# Side-chain swaps in a nanobody against a bacterial DUF7718 protein

The starting design is a 120-residue nanobody that sits against a bacterial DUF7718 domain-containing protein, using its framework as well as its CDR loops. All structures and binding effects described here are computed predictions, and none has been measured in an experiment.

Target sequence: MEVKAEQFVFLFSDNVRVRHSHKRIKNHIIEFVIQLEILIKDKWCPVVRYDTIHGFAHKDIIHPSGKVDKIPLPIQNFNEALIFAEEELRAEWEFFKMRYLEEVRQSEGI

Starting nanobody: QVQLQESGGGLVQPGGSLRLSCAASGFTLSEQTMYWVRQAPEKGLEWVSTIKGYRGRKYYKDSVKGRFTVSRDNAKNTLYLQMNSLKPEDAAQYYCATALARGDVSQIYRGQGTQVTVSS

The two are predicted to dock like this:
């Protein structure tokens, strides 16, 4: 069985991008990581990540403090989980960006 | 206490319709991302549909787009799945599910399920 891997980056805007990585056998996704990143002061900061690193699909909400909220997805099939994650990122990336930036402002406005 | 209770399953002919309900208690359904998932015999748990909390944006598995509609009634704290143009491959036990925080981690909650059978 041949494992195929794909990795790429695409932009939602000049300062918002997605890093996409997956592996598959034929048409079956065996693992993935997709991560929304925003550019702040010349540094790409992870904001939201969907991945299968622990053997199940989950969503990580990443905070500027370094805290990560790990939310399991009740989607066991990795092809379906990846489709959901990509659709959610396309629909919600502006809200994910705004949440992160507001948290940055709150930490700096002390 | 968090509870989810599915209902509305049954026997229907191909091309028929069913409406599933998921009554929630112990949390506010409209604040959470809610999922419909299903399991057919000898198959794993399959994602069907999602509705996001607050704004209510809806997502569907490709094979059900245009046939199924997820919705909710916030006053009744109830989630729905309207299933039209049912096919034999839609036959499964259907569950509603959500992830709720317990301390620093979230855990999946789901109900007992309701059976959908499609036969000619």
């Amino acid at each position: 069985m041949e494992v195929k891997a794909e990795q790429f980056v695409f932009l939602f805007s000049d300062n918002v991008r997605v890093r996409h990585s997956h592996k598959r056998i034929k048409n079956h996704i065996i693992e993935f990581v997709i991560q929304l990143e925003i550019l702040i002061k010349d540094k790409w900061c992870p904001v939201v990540r969907y991945d299968t690193i622990h053997g199940f699909a989950h969503k990580d909400i990443i905070h500027p403090s370094g805290k990560v909220d790990k939310i399991p997805l009740p989607i066991q099939n990795f092809n379906e989980a990846l489709i959901f994650a990509e659709e959610e990122l396309r629909a919600e990336w502006e809200f994910f960006k705004m949440r992160y930036l507001e948290e940055v402002r709150q930490s700096e406005g002390i | 206490q968090v509870q989810l209770q599915e209902s509305g399953g049954g026997l229907v002919q191909p091309g028929g319709s069913l409406r599933l309900s998921c009554a929630a208690s112990g949390f506010t359904l409209s604040e959470q991302t809610m999922y419909w998932v299903r399991q057919a015999p000898e198959k794993g748990l399959e994602w069907v549909s999602t509705i996001k909390g607050y704004r209510g944006r809806k997502y569907y598995k490709d094979s059900v787009k245009g046939r199924f509609t997820v919705s909710r009634d916030n006053a009744k704290n109830t989630l729905y799945l309207q299933m039209n143009s049912l096919k034999p491959e839609d036959a499964a036990q259907y569950y509603c599910a959500t992830a709720l925080a317990r301390g620093d981690v979230s855990q999946i909650y789901r109900g007992q399920g309701t059976q959908v059978t499609v036969s000619s």

Residues are numbered sequentially along each chain, without an antibody numbering scheme. The binder's Y35, A97, A99 and I108 cover target prolines P72 and P74, where a strand runs into a loop. Framework L45 meets target Q76, while W47 lies across target I75, E80 and F84. In CDR2, T50 and Y59 also rest on F84, which belongs to an acidic target helix. The binder's K61, K65, K52 and R55 form salt bridges along this helix with E80, E87, E88 and E92, respectively.

Each mutant is built from, and compared with, the working design, meaning the best design up to that point.

## K52R+Y59A

K52R+Y59A leaves the nanobody a far weaker predicted binder. Before these CDR2 swaps, K52 pairs with target E88, and Y59 spans target F84, E87, E88 and A91 while hydrogen bonding to E92. The mutant cannot be placed reliably. Losing the broad tyrosine ring is a plausible cause, but its effect cannot be separated from that of the bulkier arginine.

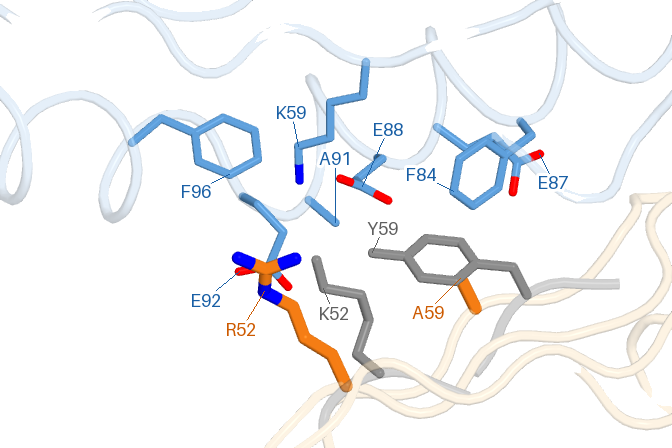
K52R+Y59A near target F84, E87, E88, A91 and E92, with old side chains in gray, new ones in orange and target residues in blue. Dashes in these pictures mark polar contacts in a single prediction; the text goes by what most predictions agree on, which may be fewer bonds.

## T50P

The predicted affinity class for T50P is severely compromised. Binder T50 normally rests against target F84, and no dependable pose emerges with proline. Proline removes a backbone hydrogen-bond donor and restricts the chain, so it may distort the start of CDR2.

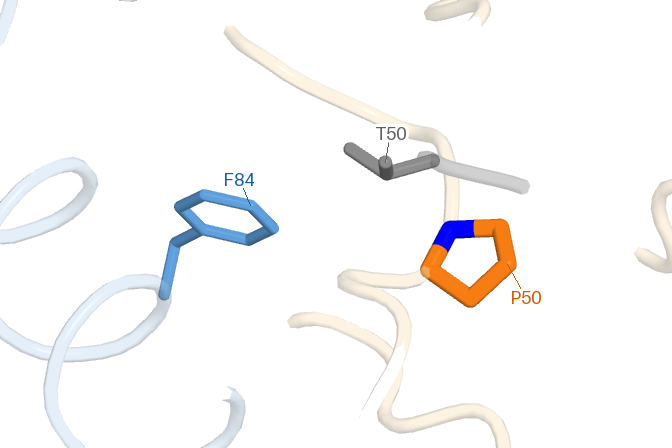
T50P laid onto the earlier design's pose, beside target F84.

## I108W

When it comes to I108W, modelled binding gets much worse. The CDR3 isoleucine fits against target P72 and P74, whereas the tryptophan mutant has no trustworthy placement. Aromatic rings often stack well on proline, but this site may lack room for an indole.

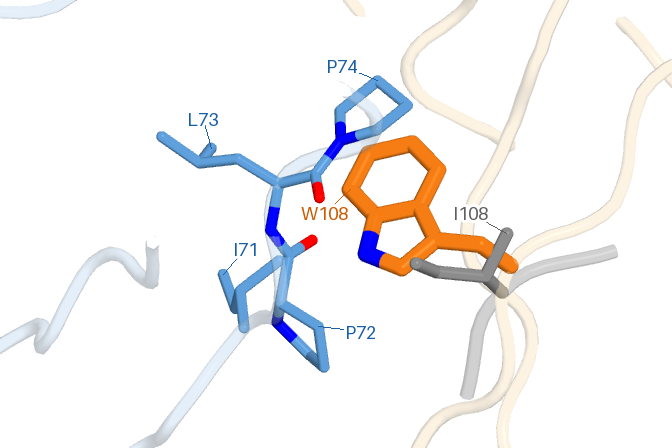
I108W beside target I71, P72, L73 and P74.

## T50K

T50K makes for a much weaker binder in the prediction. The threonine that meets target F84 is again removed, and the pose is again uncertain. Lysine might seem suited to an acidic helix, but its long, charged side chain probably fits poorly beside the phenyl ring.

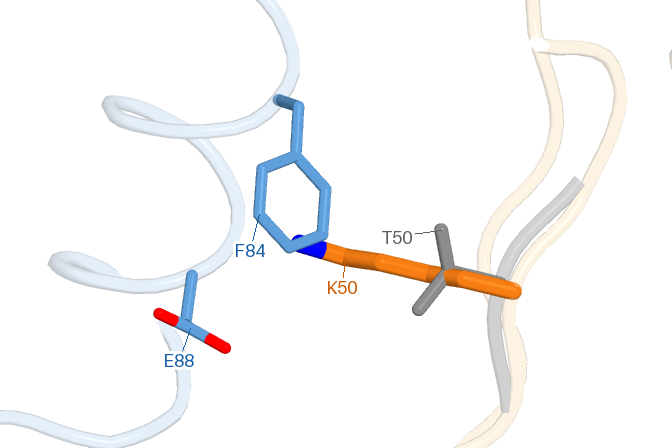
T50K laid onto the earlier design's pose, with target F84 and E88.

## S106A

Predicted affinity for S106A is improved, and this mutant becomes the working design. In CDR3, serine only grazes target K70, I71 and P72, whereas alanine settles against I71. Removing the hydroxyl plausibly lets the loop approach this hydrophobic strand residue without burying an unpaired polar group.

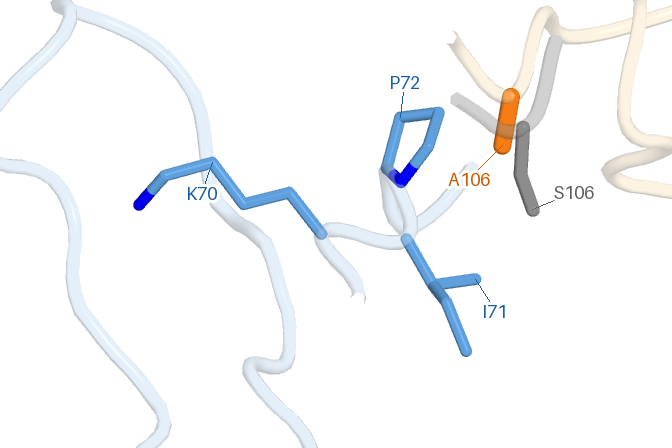
S106A alongside target K70, I71 and P72.

## G53Q+R57T

With G53Q+R57T, computed binding gets worse, and the pair is set aside. CDR2 position 53 has no lasting target contact as either glycine or glutamine. Binder R57 lies against target A91 and E92, while the shorter threonine scarcely reaches E92. Lost reach could explain the decline, although this mutant cannot assign it to either swap.

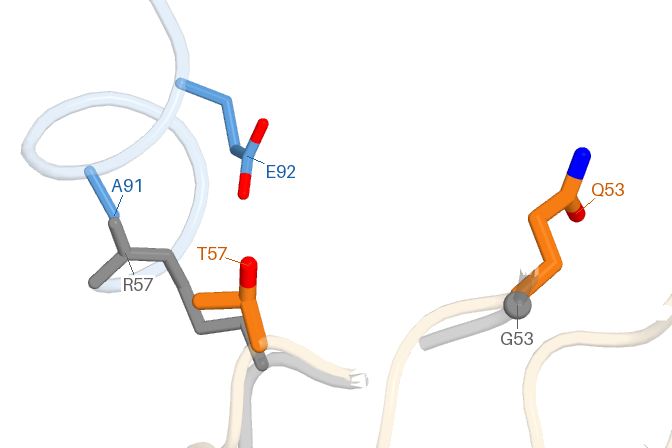
G53Q+R57T with target A91 and E92.

## K52S

K52S leaves the nanobody about as good a predicted binder as before, and the working design is unchanged. The CDR2 lysine forms salt bridges with target E88 and E92, but also sits near the target's positively charged K59. Serine only brushes E92, and binder R57 loses its packing against target A91. Relief of repulsion may roughly offset the lost attractions.

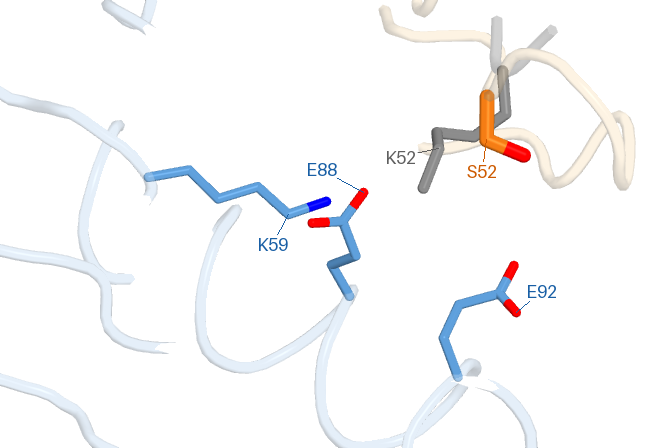
K52S among target K59, E88 and E92.

## Y35V+I108K

Expected affinity for Y35V+I108K is severely compromised. In the working design, CDR1 Y35 contacts target P74 and I75, and CDR3 I108 contacts P72 and P74. The mutant yields no credible pose. One swap shrinks a side chain and the other brings charge to a nonpolar patch, so either or both could be responsible.

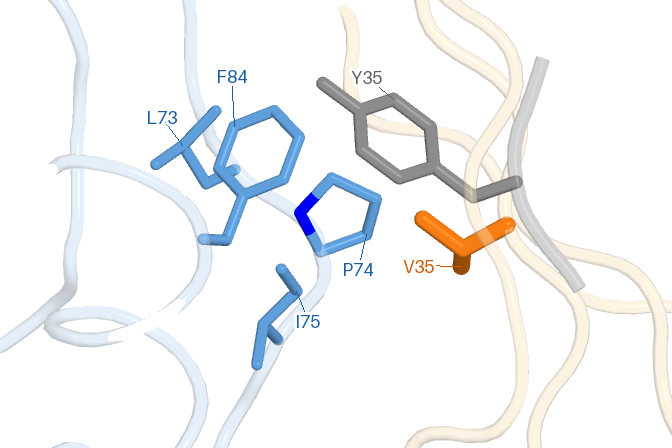
The Y35V swap beside target L73, P74, I75 and F84.

## T33S

Turning to T33S, predicted binding gets much worse, and the working design keeps its threonine. This CDR1 residue has no persistent contact with the target, yet the serine mutant cannot be positioned with confidence. The contacts do not explain why losing a methyl group costs so much here.

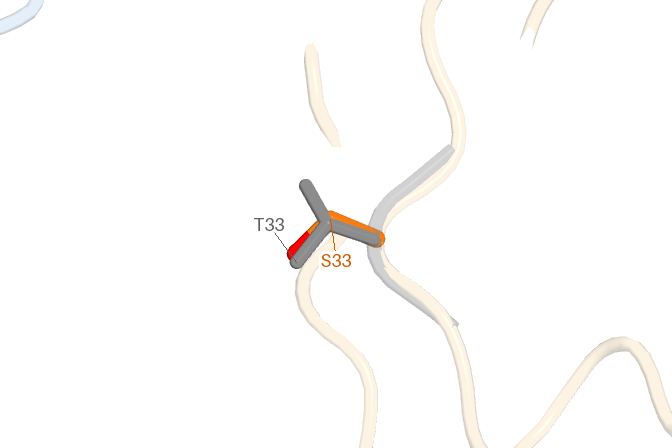
T33S laid onto the earlier design's pose, with no target residue close enough to draw.

## K52S+A99T

K52S+A99T leaves the nanobody a stronger predicted binder, and both swaps join S106A in the working design. In CDR3, A99 touches only target P72. Threonine keeps that contact, reaches I71 and hydrogen bonds to the P72 backbone. Binder S52 again gives up the lysine's salt bridges and its closeness to target K59, while binder R57 trades packing on target A91 for a salt bridge with E92.

Because K52S alone is about neutral in the same background, the gain points to A99T, at least in the presence of S52. Threonine seems suited to this strand because it offers both a methyl group for packing and a hydroxyl for the backbone.

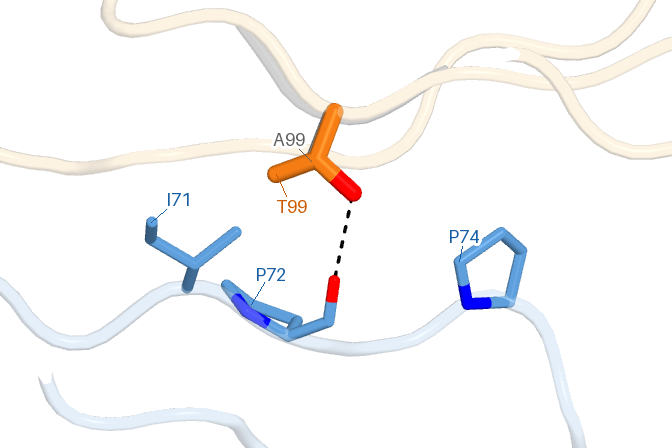
The A99T swap beside target I71, P72 and P74.

## R57T

The computed affinity class for R57T is compromised, so arginine stays. Binder R57 lies against target E92 and forms a salt bridge with it. In the mutant, binder T57 and Y59 each hydrogen bond to E92, but these neutral interactions apparently fall short of replacing the arginine. This suggests that R57T also contributes to the decline of G53Q+R57T.

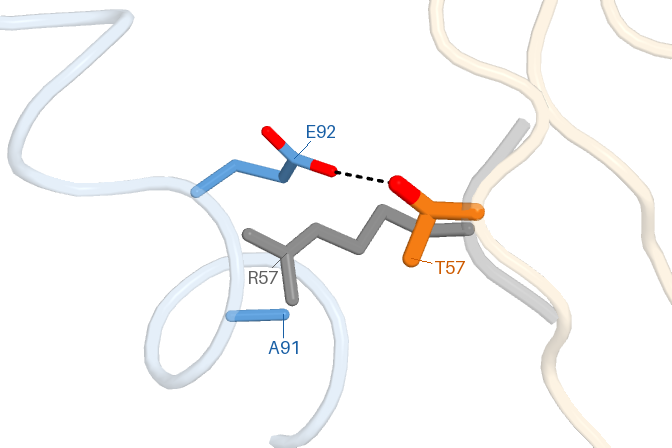
R57T next to target A91 and E92.

## R55E

When it comes to R55E, modelled binding gets far worse. In CDR2, R55 rests on target E92 and F95 and pairs with the charge of E92. Glutamate loses those contacts and places a negative charge beside that carboxylate, making repulsion a likely cause. Binder Y59 gains a hydrogen bond to E92, but binder W47 loses its packing and backbone hydrogen bond with target E80, so the disturbance appears to extend along the helix.

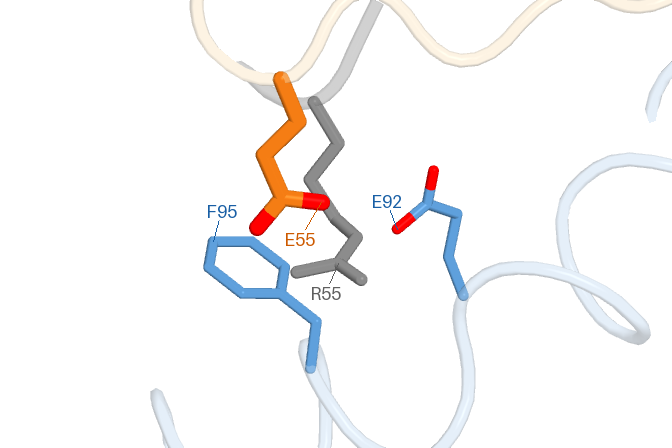
R55E with target E92 and F95.

## Y35I

Y35I yields a far weaker binder in the prediction. The CDR1 tyrosine now touches target P74, I75 and F84, linking the loop to the helix, and the isoleucine mutant has no reliable pose. Hydrophobicity alone seems insufficient, and the reach or flat shape of the ring probably matters. The earlier mutant containing Y35V is consistent with this reading.

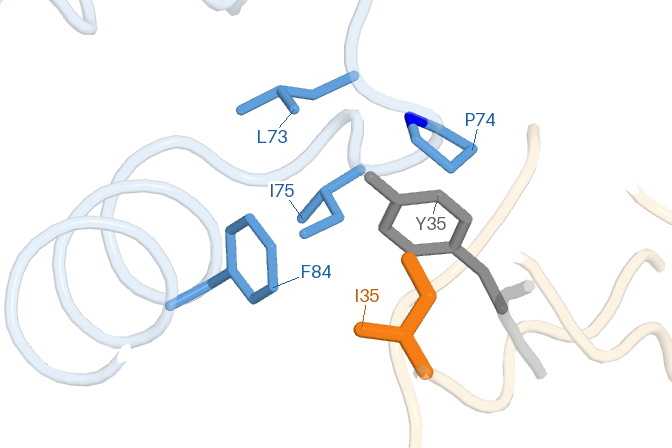
Y35I beside target L73, P74, I75 and F84.

## G53Q+V105E

Predicted affinity for G53Q+V105E is essentially unaltered, and neither swap is carried forward. Neither CDR2 position 53 nor CDR3 position 105 holds a steady contact with the target, before or after. Elsewhere, binder Y54 gains a hydrogen bond to target K59 and packing against E92 and F96, and binder D62 no longer sits near the like charge of target E87. These favorable-looking changes bring no clear benefit, for reasons the contacts do not reveal.

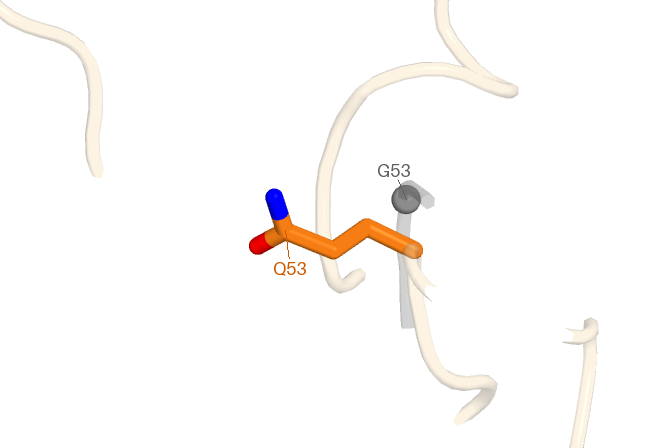
The G53Q swap, with no target residue near enough to be shown.

## T99N

With T99N, expected binding gets much worse. Binder T99 fits against target I71 and P72 and bonds to the P72 backbone, whereas the asparagine mutant finds no convincing placement. Asparagine can also form hydrogen bonds, but it is longer and more polar than threonine or alanine, and probably suits this close, nonpolar fit less well than either.

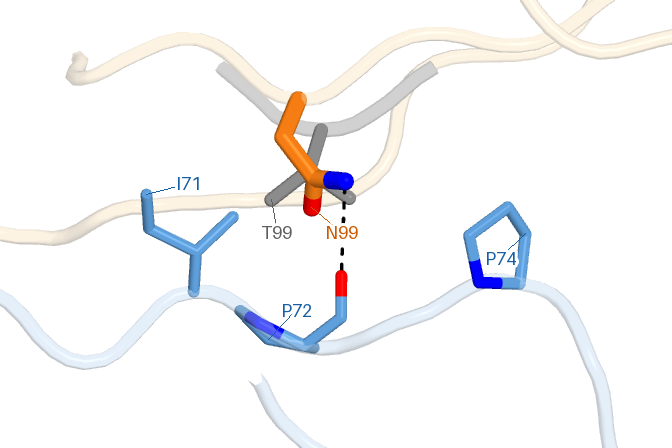
T99N near target I71, P72 and P74.

## R57K

R57K leaves the nanobody a much weaker predicted binder, although it preserves the positive charge. Lysine makes only glancing contact with target E92, losing the arginine's packing and salt bridge. Binder Y59 gains a hydrogen bond to E92, while binder W47 loses its packing against target E80. Since even neutral threonine costs less, the position seems to depend on how well a side chain engages E92, which arginine's flat guanidinium group may do best.

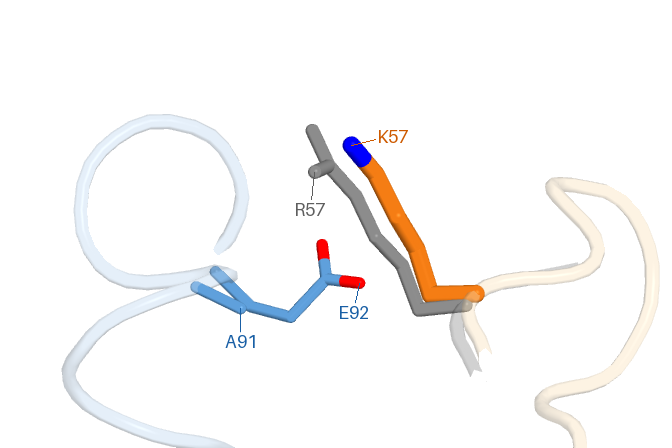
R57K beside target A91 and E92.

## T33S on the K52S+A99T+S106A background

The predicted affinity class for T33S is improved this time, and the swap enters the working design. Neither threonine nor serine at this CDR1 position maintains a target contact, so the contacts offer no explanation. The background differs from the earlier, strongly unfavorable attempt only by K52S+A99T. An indirect effect on how the loops sit together is possible, as is variability in the prediction.

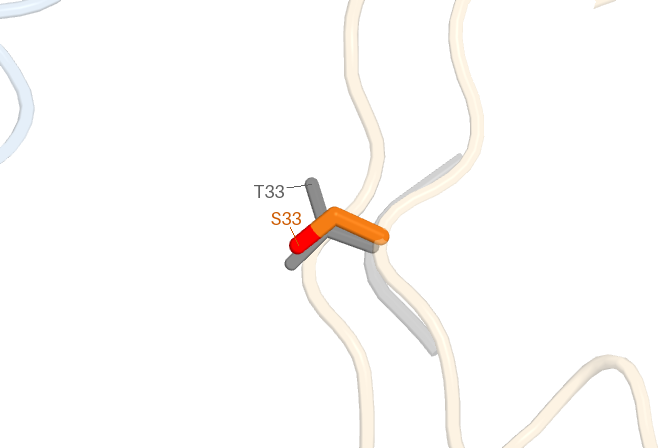
T33S, with no target residue within drawing distance.

## The design carrying T33S+K52S+A99T+S106A

The best design overall combines T33S+K52S+A99T+S106A. It is predicted to bind far better than the starting nanobody, and its interface is modelled with confidence. In this complex, binder A106 rests on target P72, while binder T99 covers both I71 and P72.

Final nanobody: QVQLQESGGGLVQPGGSLRLSCAASGFTLSEQSMYWVRQAPEKGLEWVSTISGYRGRKYYKDSVKGRFTVSRDNAKNTLYLQMNSLKPEDAAQYYCATTLARGDVAQIYRGQGTQVTVSS

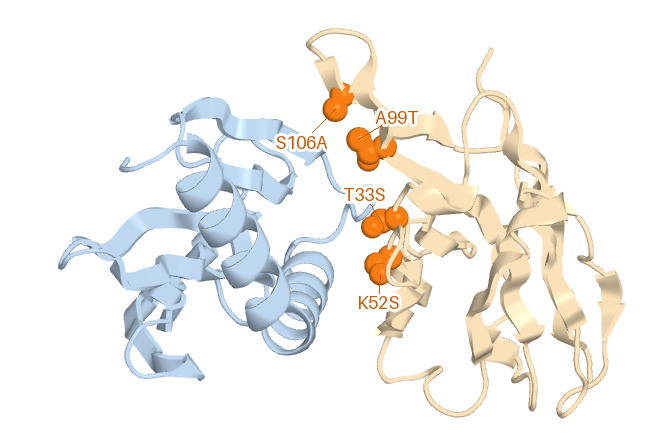
The whole final complex, with the target in pale blue, the binder in pale orange and the side chains of T33S+K52S+A99T+S106A as orange spheres.

## What this target wants from a binder

Along target I71 to I75, the predictions favor closely fitted, mostly nonpolar side chains. On the binder these are alanine at 106, isoleucine at 108 and threonine at 99, which adds a hydrogen bond to the target backbone. Around target F84, they favor keeping the binder's aromatic Y35 and compact T50. Binder W47 and Y59 also provide broad packing there, although W47 is never swapped and Y59 is changed only in a pair.

On the acidic helix, the predictions favor arginines at binder positions 55 and 57, both engaging target E92. Framework K61 and K65, which are untested, keep their salt bridges with target E80 and E87. Positive charge appears dispensable at binder position 52, near target K59.

The swaps to avoid, by these predictions, are an acid at binder position 55, lysine or threonine at 57, proline or lysine at 50, a smaller aliphatic residue at 35, asparagine at 99 and tryptophan at 108. Serine at 33 is favored only once S52 and T99 are present, so even a small swap without a direct contact needs to be judged in the design that will carry it.